The target was Ryanodine receptor Ryr domain-containing protein.

Target sequence: MNSVTEIAKIAHEANRAYCETIGDYSQDTWTCCEQWQRDSAINGVKAIGAEIVTRPEQSHENWLKEKEETGWVWGPDKVPSKKLHPCMVPFDKLPKNQQMKDRLFFTIVTTLLGR

Starting nanobody, numbered sequentially along the chain: QVQLVESGGGMVQPGGSLRLSCAASGFTLSKHYNSWVRRAPGKGPEWVSTIEPKDGSTSYADSVKGRFTISRDNAKNTLYLQMNSLKPEDTALYYCATDLEEYGQARTHWGQGTQVTVSS

A model of the two together, with the target as the first chain:
């Protein structure tokens, strides 16, 4: 039986390994990362399990809505003082490595939940 | 378990000062972008100020430059907004906000807000 915590750990470690392939070494191991990050992964698994999240794109769509409501617009670099963010685009226009992070998490979680 | 709790709001006359605090728990403030955002009556959210995680660089909306100062006490895990030379148009519910990049749901975390009222 795969517990929510076991699924979250597997998804976290898969994300960390993927990040390293694209030059991002900022992710800590499951054991060493801060509790909020473990909680985030656990909550992500729960949201998929409860069918609140049913598509990999939904995380970005929710983020995009929040940013639009607070006045952010697209810019080539993240500049909070001008509310510019390069990811203020539809999911299918994100860089492929950004899309992959959401697809990877969703795919691992749904597979381990038996879907 | 991520929490942001604002305090320090109140009523003040034009020209007065207030210092807002935002106590953070469940994460390390200094590792993330931290912002103050306000909502005036009947208005949408307005960005006020941001402090950056790395070098602590600060930025301000034009409407508050020279009057407001954002700062962070890393030992207390607390964000501050010093507000001087307050004007009636500064009347708003003030929130602290932190961007945490969460799995599957990257989002901004907000406190409950603290009310600032500037009137004579």
């Amino acid at each position: 039986m795969n517990s929510v915590t076991e699924i979250a750990k597997i998804a976290h470690e898969a994300n960390r390994a993927y990040c390293e392939t694209i030059g991002d070494y900022s992710q800590d191991t499951w054991t060493c990362c801060e509790q909020w990050q473990r909680d985030s992964a656990i909550n992500g698994v729960k949201a998929i399990g409860a069918e609140i999240v049913t598509r990999p794109e939904q995380s970005h769509e929710n983020w995009l809505k929040e940013k639009e409501e607070t006045g952010w617009v697209w810019g080539p670099d993240k500049v909070p003082s001008k509310k510019l963010h390069p990811c203020m685009v539809p999911f299918d226009k994100l860089p492929k490595n950004q899309q992959m992070k959401d697809r990877l998490f969703f795919t691992i979680v749904t597979t381990l939940l038996g879907r | 378990q991520v929490q942001l709790v604002e305090s320090g709001g109140g009523m003040v006359q034009p020209g007065g000062s207030l210092r807002l605090s935002c106590a953070a728990s469940g994460f390390t403030l200094s590792k993330h972008y931290n912002s103050w955002v306000r909502r005036a009556p009947g208005k949408g959210p307005e960005w006020v100020s941001t402090i950056e995680p790395k070098d602590g660089s600060t930025s301000y909306a034009d409407s508050v430059k020279g009057r407001f100062t954002i700062s962070r006490d890393n030992a207390k895990n607390t964000l501050y907004l010093q507000m001087n030379s307050l004007k009636p148009e500064d009347t708003a519910l003030y929130y602290c906000a932190t961007d945490l990049e969460e799995y599957g749901q990257a989002r901004t975390h907000w406190g409950q807000g603290t009310q600032v009222t500037v009137s004579s």

All structures and outcomes here were computed rather than measured, so every effect on binding is a prediction.

Trial 1 made two changes in the binder's CDR3 loop: glutamate 102 to phenylalanine and threonine 108 to isoleucine. Glu102 had rested against target Ser40, and Thr108 had hydrogen-bonded to target Lys67. The variant ranked lower than the starting design, which remained the template. It had no reliable binding pose, leaving the cause open.

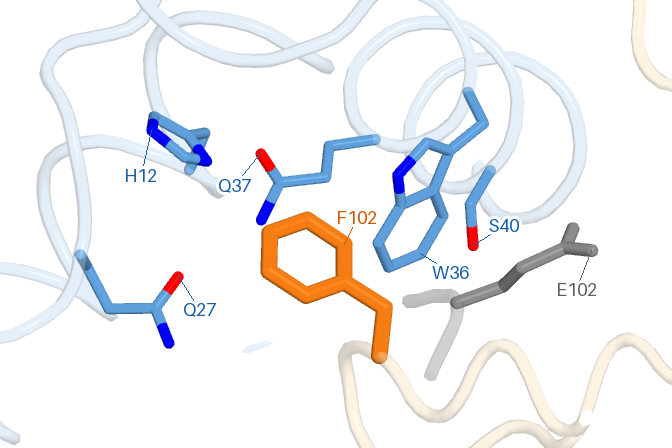
Glutamate 102 to phenylalanine, with the old side chain gray, the new one orange and target residues, including Trp36 and Ser40, blue. In every panel, a dashed line is a polar contact in that particular model; only those that persist from model to model count as bonds in the text.

Trial 2 changed only that neighbor of target Ser40, glutamate 102 to leucine. It scored below the template. The new contacts were uncertain, but a hydrophobic side chain may be a poor partner for the serine's hydroxyl.

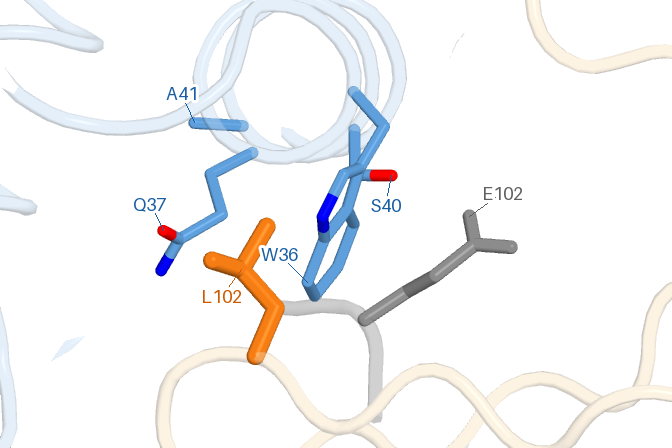
Glutamate 102 to leucine, beside target Trp36, Gln37 and Ser40.

Trial 3 paired histidine 32 to phenylalanine in CDR1 with alanine 106 to aspartate in CDR3. His32 had leaned on target Trp36, while Ala106 had grazed target Trp63. Together they were expected to hurt. A charge beside tryptophan may have been costly, though no dependable pose supported that reading.

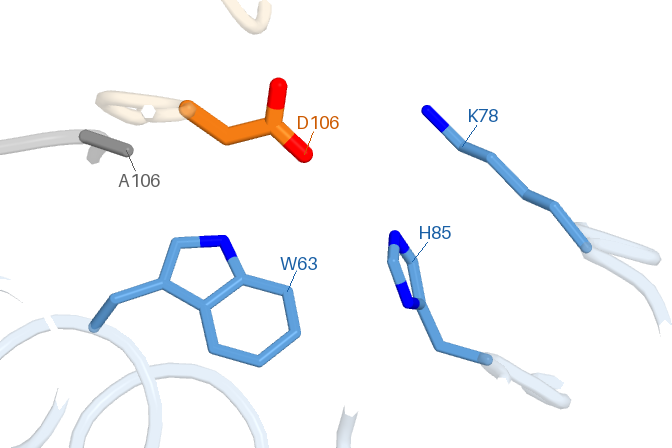
Alanine 106 to aspartate, overlaid on the earlier pose near target Trp63, Lys78 and His85.

Trial 4 changed glutamate 102 to aspartate and tyrosine 103 to leucine. Both old residues had touched target Ser40. Tyr103 had also hydrogen-bonded to target His12 and nestled against Asn15, Ala41 and Phe105. This pair ranked lower. The variant could not be placed confidently, but leucine lacks the ring and hydroxyl that probably suited this partly polar pocket.

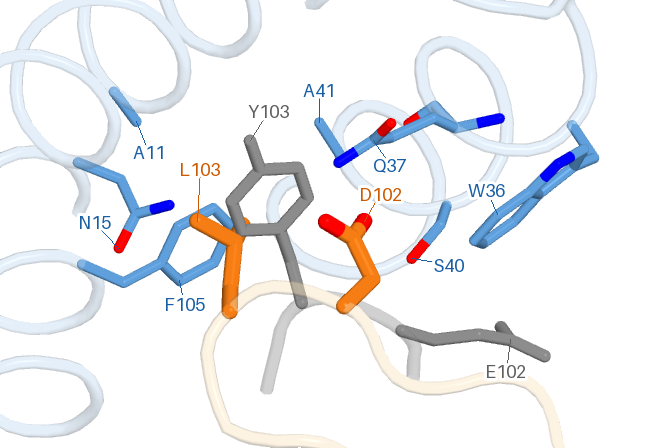
Tyrosine 103 to leucine and glutamate 102 to aspartate, overlaid on the earlier pose near target Asn15, Ser40 and Phe105.

Trial 5 changed glycine 104 to tyrosine, at a CDR3 position that had only brushed target Ser59. The result scored below the template. With its pose unresolved, the contacts offered no explanation.

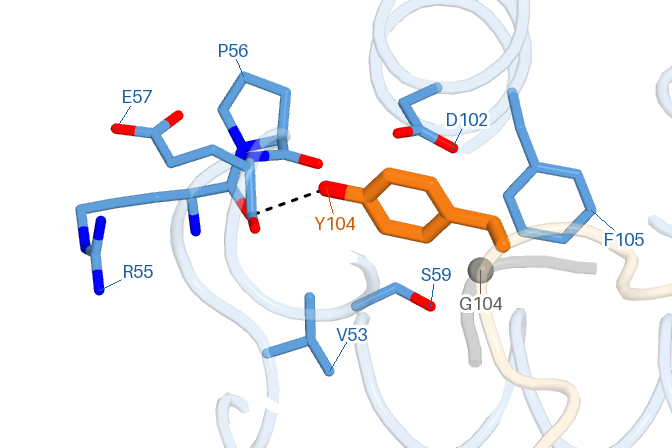
Glycine 104 to tyrosine, among target Val53, Ser59 and Phe105.

Trial 6 changed the same lightly engaged residue, glycine 104 to isoleucine. It ranked higher and became the template. Ile104 packed against target Gly44, Ile48, Val53 and Phe105, and its backbone hydrogen-bonded to target Ser59. The branched side chain probably filled a hydrophobic hollow that glycine left empty and for which tyrosine was too large or polar. That apparently outweighed losses elsewhere, including binder Lys31's salt bridge to target Glu34.

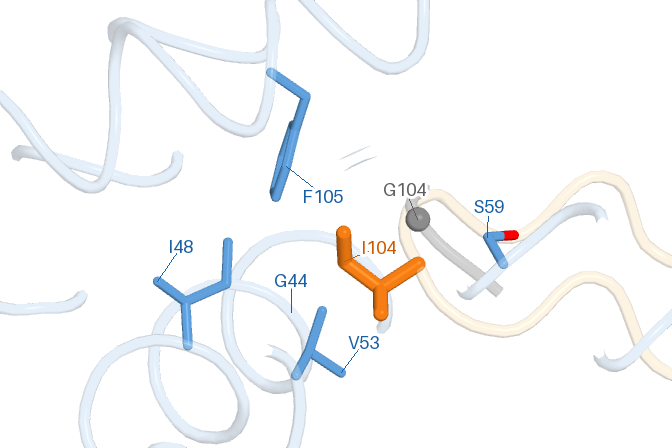
Glycine 104 to isoleucine, among target Gly44, Ile48, Val53 and Phe105.

Trial 7 combined aspartate 99 to glutamate with tyrosine 103 to leucine. Asp99, in CDR3, had formed a salt bridge with target Lys67, and Tyr103 had occupied the pocket by target His12. The combination was expected to hurt. No trustworthy pose showed whether the longer acid kept the bridge.

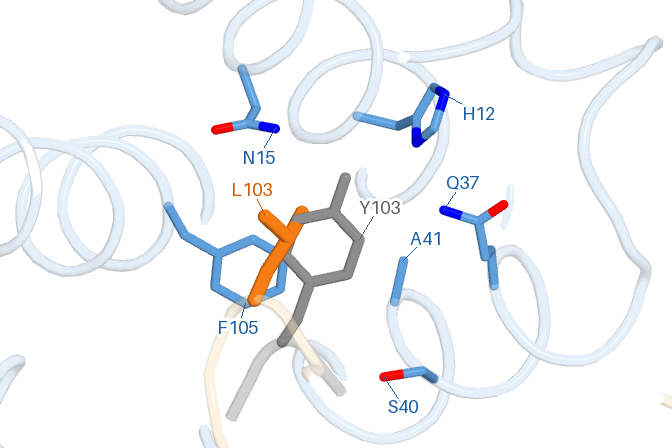
Tyrosine 103 to leucine, near target His12, Asn15 and Phe105.

Trial 8 changed that pocket residue alone, tyrosine 103 to leucine. It scored far below the template. Although the pose was uncertain, the isolated change suggested that hydrophobic bulk could not stand in for tyrosine's ring and hydrogen bond. Why the drop was milder alongside Glu99 remained unexplained.

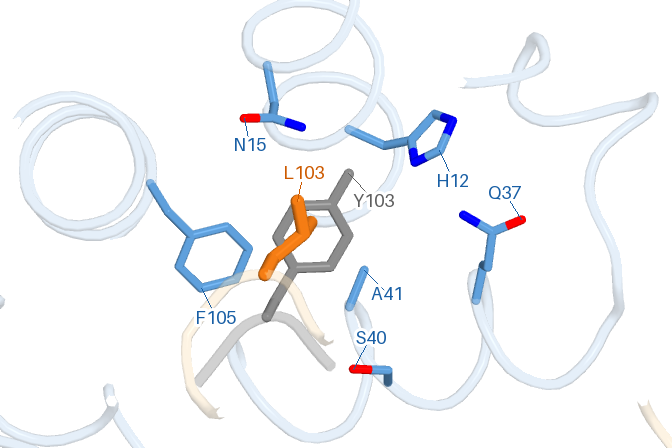
Tyrosine 103 to leucine, with target His12, Ser40 and Ala41.

Trial 9 changed aspartate 99 to glutamate, at the bridge to target Lys67, and isoleucine 104 to glycine, at the hollow by target Ile48 and Val53. The variant ranked lower. Its placement was unclear, but emptying the hollow plausibly contributed.

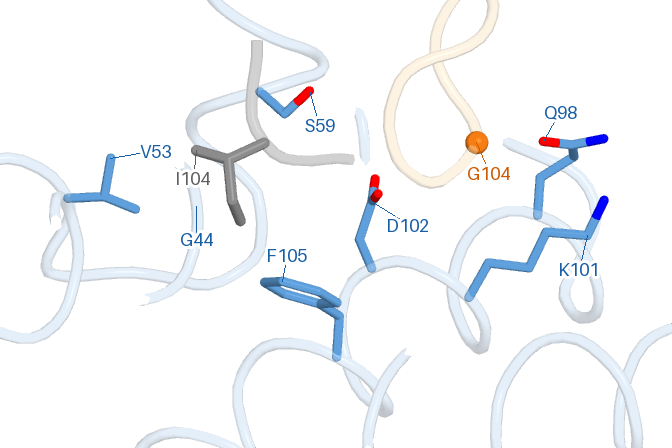
Isoleucine 104 to glycine, overlaid on the earlier pose near target Gly44, Val53 and Phe105.

Trial 10 changed tyrosine 103 to aspartate and isoleucine 104 to glycine, replacing two side chains that had met target Phe105. It ranked far lower. No reliable pose emerged, though stripping nonpolar surface from adjacent positions may have left the loop without an anchor.

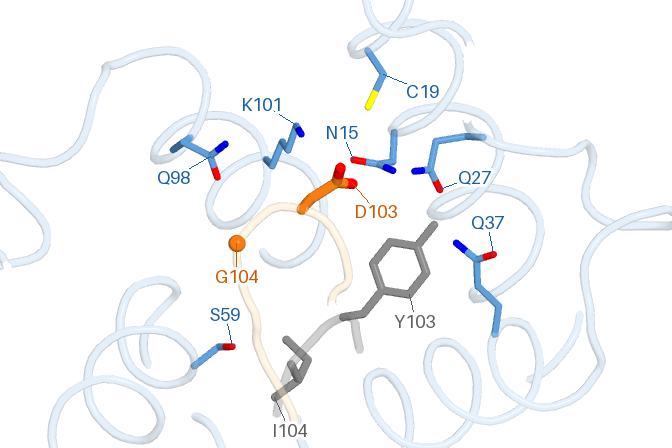
Tyrosine 103 to aspartate and isoleucine 104 to glycine, overlaid on the earlier pose near target Asn15, Gln37 and Ser59.

Trial 11 changed alanine 106 to leucine, where the template's methyl group had pressed against target Trp63. This was expected to hurt. Leucine's contacts could not be established, but it may have been too bulky for that arrangement of the loop.

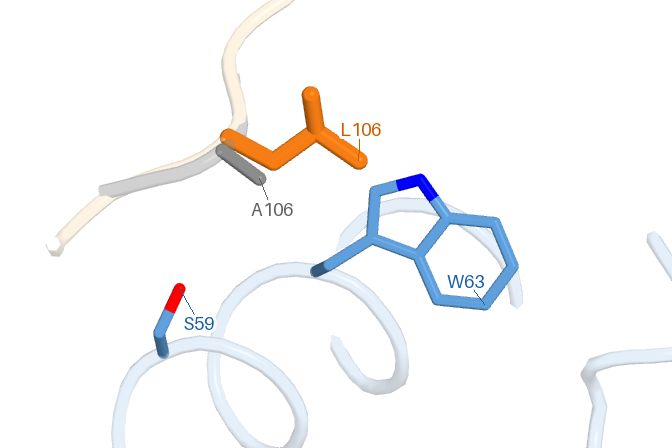
Alanine 106 to leucine, beside target Ser59 and Trp63.

Trial 12 joined lysine 31 to arginine with tyrosine 103 to threonine. Lys31, in CDR1, had skimmed target Asp28 and Glu34, while Tyr103 had bonded to target His12. The pair scored far below the template. Threonine's hydroxyl probably lacked tyrosine's reach, but the pose was doubtful and arginine's share unknown.

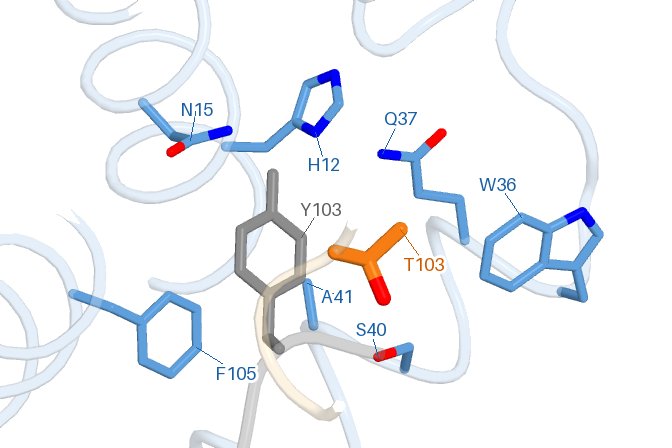
Tyrosine 103 to threonine, overlaid on the earlier pose near target His12, Asn15 and Phe105.

Trial 13 changed glutamate 102 to phenylalanine and isoleucine 104 to glycine. Glu102 had lain against target Trp36 and Ser40, and Ile104 had filled the hydrophobic hollow. The design ranked lower. It gave no firm pose, but the result agreed with earlier preferences at both positions.

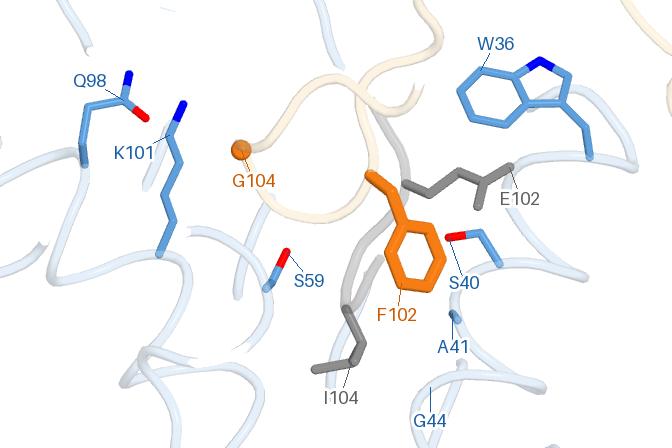
Isoleucine 104 to glycine and glutamate 102 to phenylalanine, overlaid on the earlier pose near target Trp36, Ser40 and Gly44.

Trial 14 combined alanine 106 to leucine with threonine 108 to lysine. Ala106 had touched target Trp63, and Thr108, in this template, had hydrogen-bonded to target Glu66. The variant scored far above the template, and both changes were carried forward.

The binder shifted, setting Leu106 against target Asn43, with Lys108 only just reaching target Glu66. Binder Lys31 and His32 gained contacts with target Glu34, while binder Trp47 left target Pro80 and Ser81. Since Leu106 alone had scored below the same template, the benefit probably required lysine, whose charge may suit the acidic surface around Glu66. Lysine was never tried alone, so leucine's contribution stayed unknown.

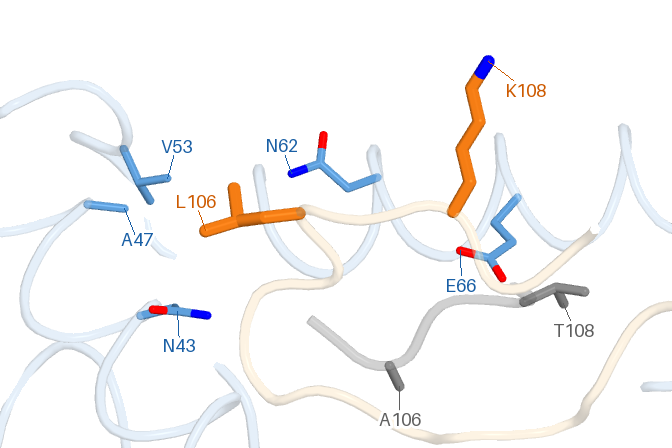
Alanine 106 to leucine and threonine 108 to lysine, with the earlier binder overlaid on the variant's pose near target Asn43, Asn62 and Glu66.

Trial 15 changed glutamine 105 to asparagine and histidine 109 to tyrosine. Both CDR3 residues had hydrogen-bonded to target Glu66, and Gln105 had also lain along target Asn62 and Trp63. These changes were expected to hurt. The shorter Asn105 bonded to target Ser59 instead, Tyr109 hardly met Glu66, and binder Asp99 lost its salt bridge. The new bonds apparently did not make up for that polar network.

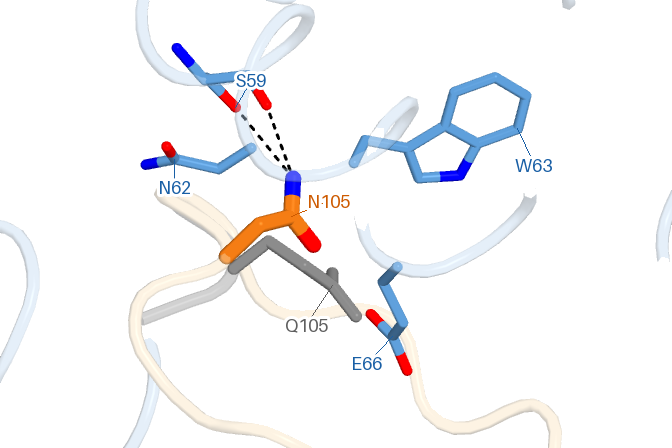
Glutamine 105 to asparagine, among target Ser59, Asn62, Trp63 and Glu66.

Trial 16 changed alanine 97 to valine and arginine 107 to histidine. Ala97, at the base of CDR3, had sat against target Thr70, while Arg107 had glanced off target Asn43 and Glu66. The variant ranked far lower. Neither new residue held a lasting contact, binder Val37 lost target Thr70, and binder Ser35 lost its bond to target Lys83. Crowding by valine or the loss of arginine's charge could have been responsible.

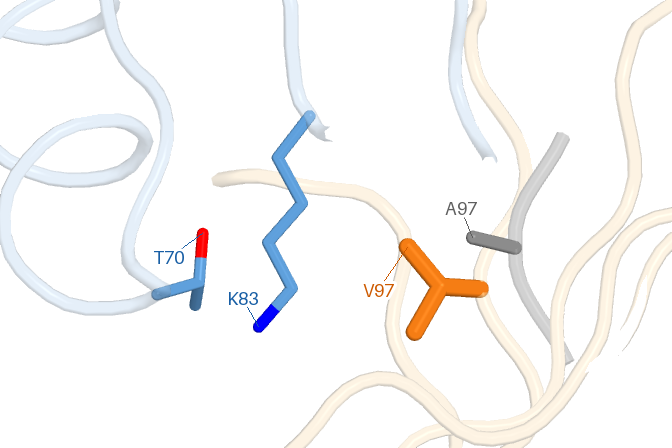
Alanine 97 to valine, near target Thr70 and Lys83.

Trial 17 changed tyrosine 103 to proline. In this template, the tyrosine had hydrogen-bonded to both His12 and Asn15 of the target. Proline scored below it. Pro103 still touched target Ser40, Ala41 and Phe105 but reached neither His12 nor Asn15, and binder Gln105 and His109 lost bonds to target Glu66. Partial filling of the pocket was probably insufficient.

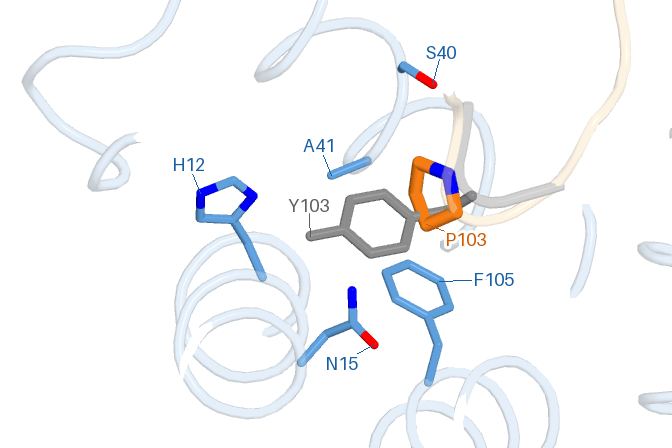
Tyrosine 103 to proline, among target His12, Asn15, Ser40 and Phe105.

Trial 18 changed leucine 100 to tryptophan, where CDR3 had rested on target Trp36. This was expected to hurt greatly. Trp100 met the same partner, so the contacts did not explain the drop, although the larger ring may have strained the loop.

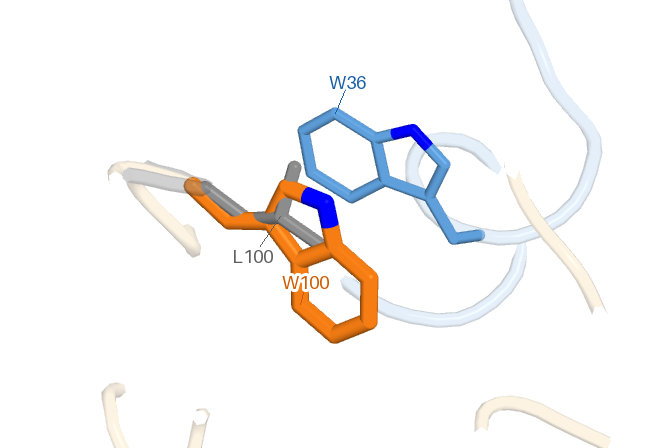
Leucine 100 to tryptophan, beside target Trp36.

The best design came from trial 14 and ranked far higher than the start, with a confidently predicted interface. It carried glycine 104 to isoleucine, alanine 106 to leucine and threonine 108 to lysine.

Final sequence: QVQLVESGGGMVQPGGSLRLSCAASGFTLSKHYNSWVRRAPGKGPEWVSTIEPKDGSTSYADSVKGRFTISRDNAKNTLYLQMNSLKPEDTALYYCATDLEEYIQLRKHWGQGTQVTVSS

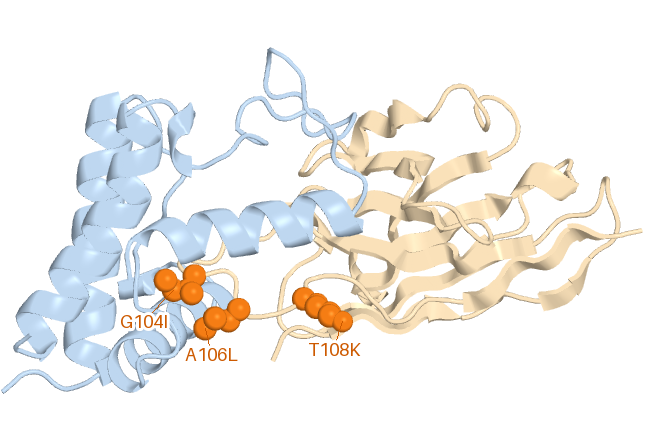
The whole final complex, with the target pale blue, the binder pale orange and side chains that differ from the start as orange spheres.

The predictions favored a binder anchored through CDR3, with tyrosine at 103 reaching target His12 and Asn15, and a branched hydrophobic side chain at 104 against target Gly44 and Phe105. Around that core they favored polar partners: binder Asp99 for target Lys67, and binder Gln105 and His109 for target Glu66. Leucine at 106 was favored only alongside lysine at 108, so a change rejected alone can merit another look in combination. In the modeled complex, CDR1 added support at target Glu34 and Trp36, CDR2 at Ser81, and the framework at Glu69 and Thr70.

The predictions disfavored smaller replacements for Tyr103, glycine or tyrosine at 104, leucine in place of the polar Glu102, and tryptophan in place of the more compact Leu100. They also leaned against altering His32, Ala97, Asp99, Gln105, Arg107 or His109, though that evidence came only from paired changes.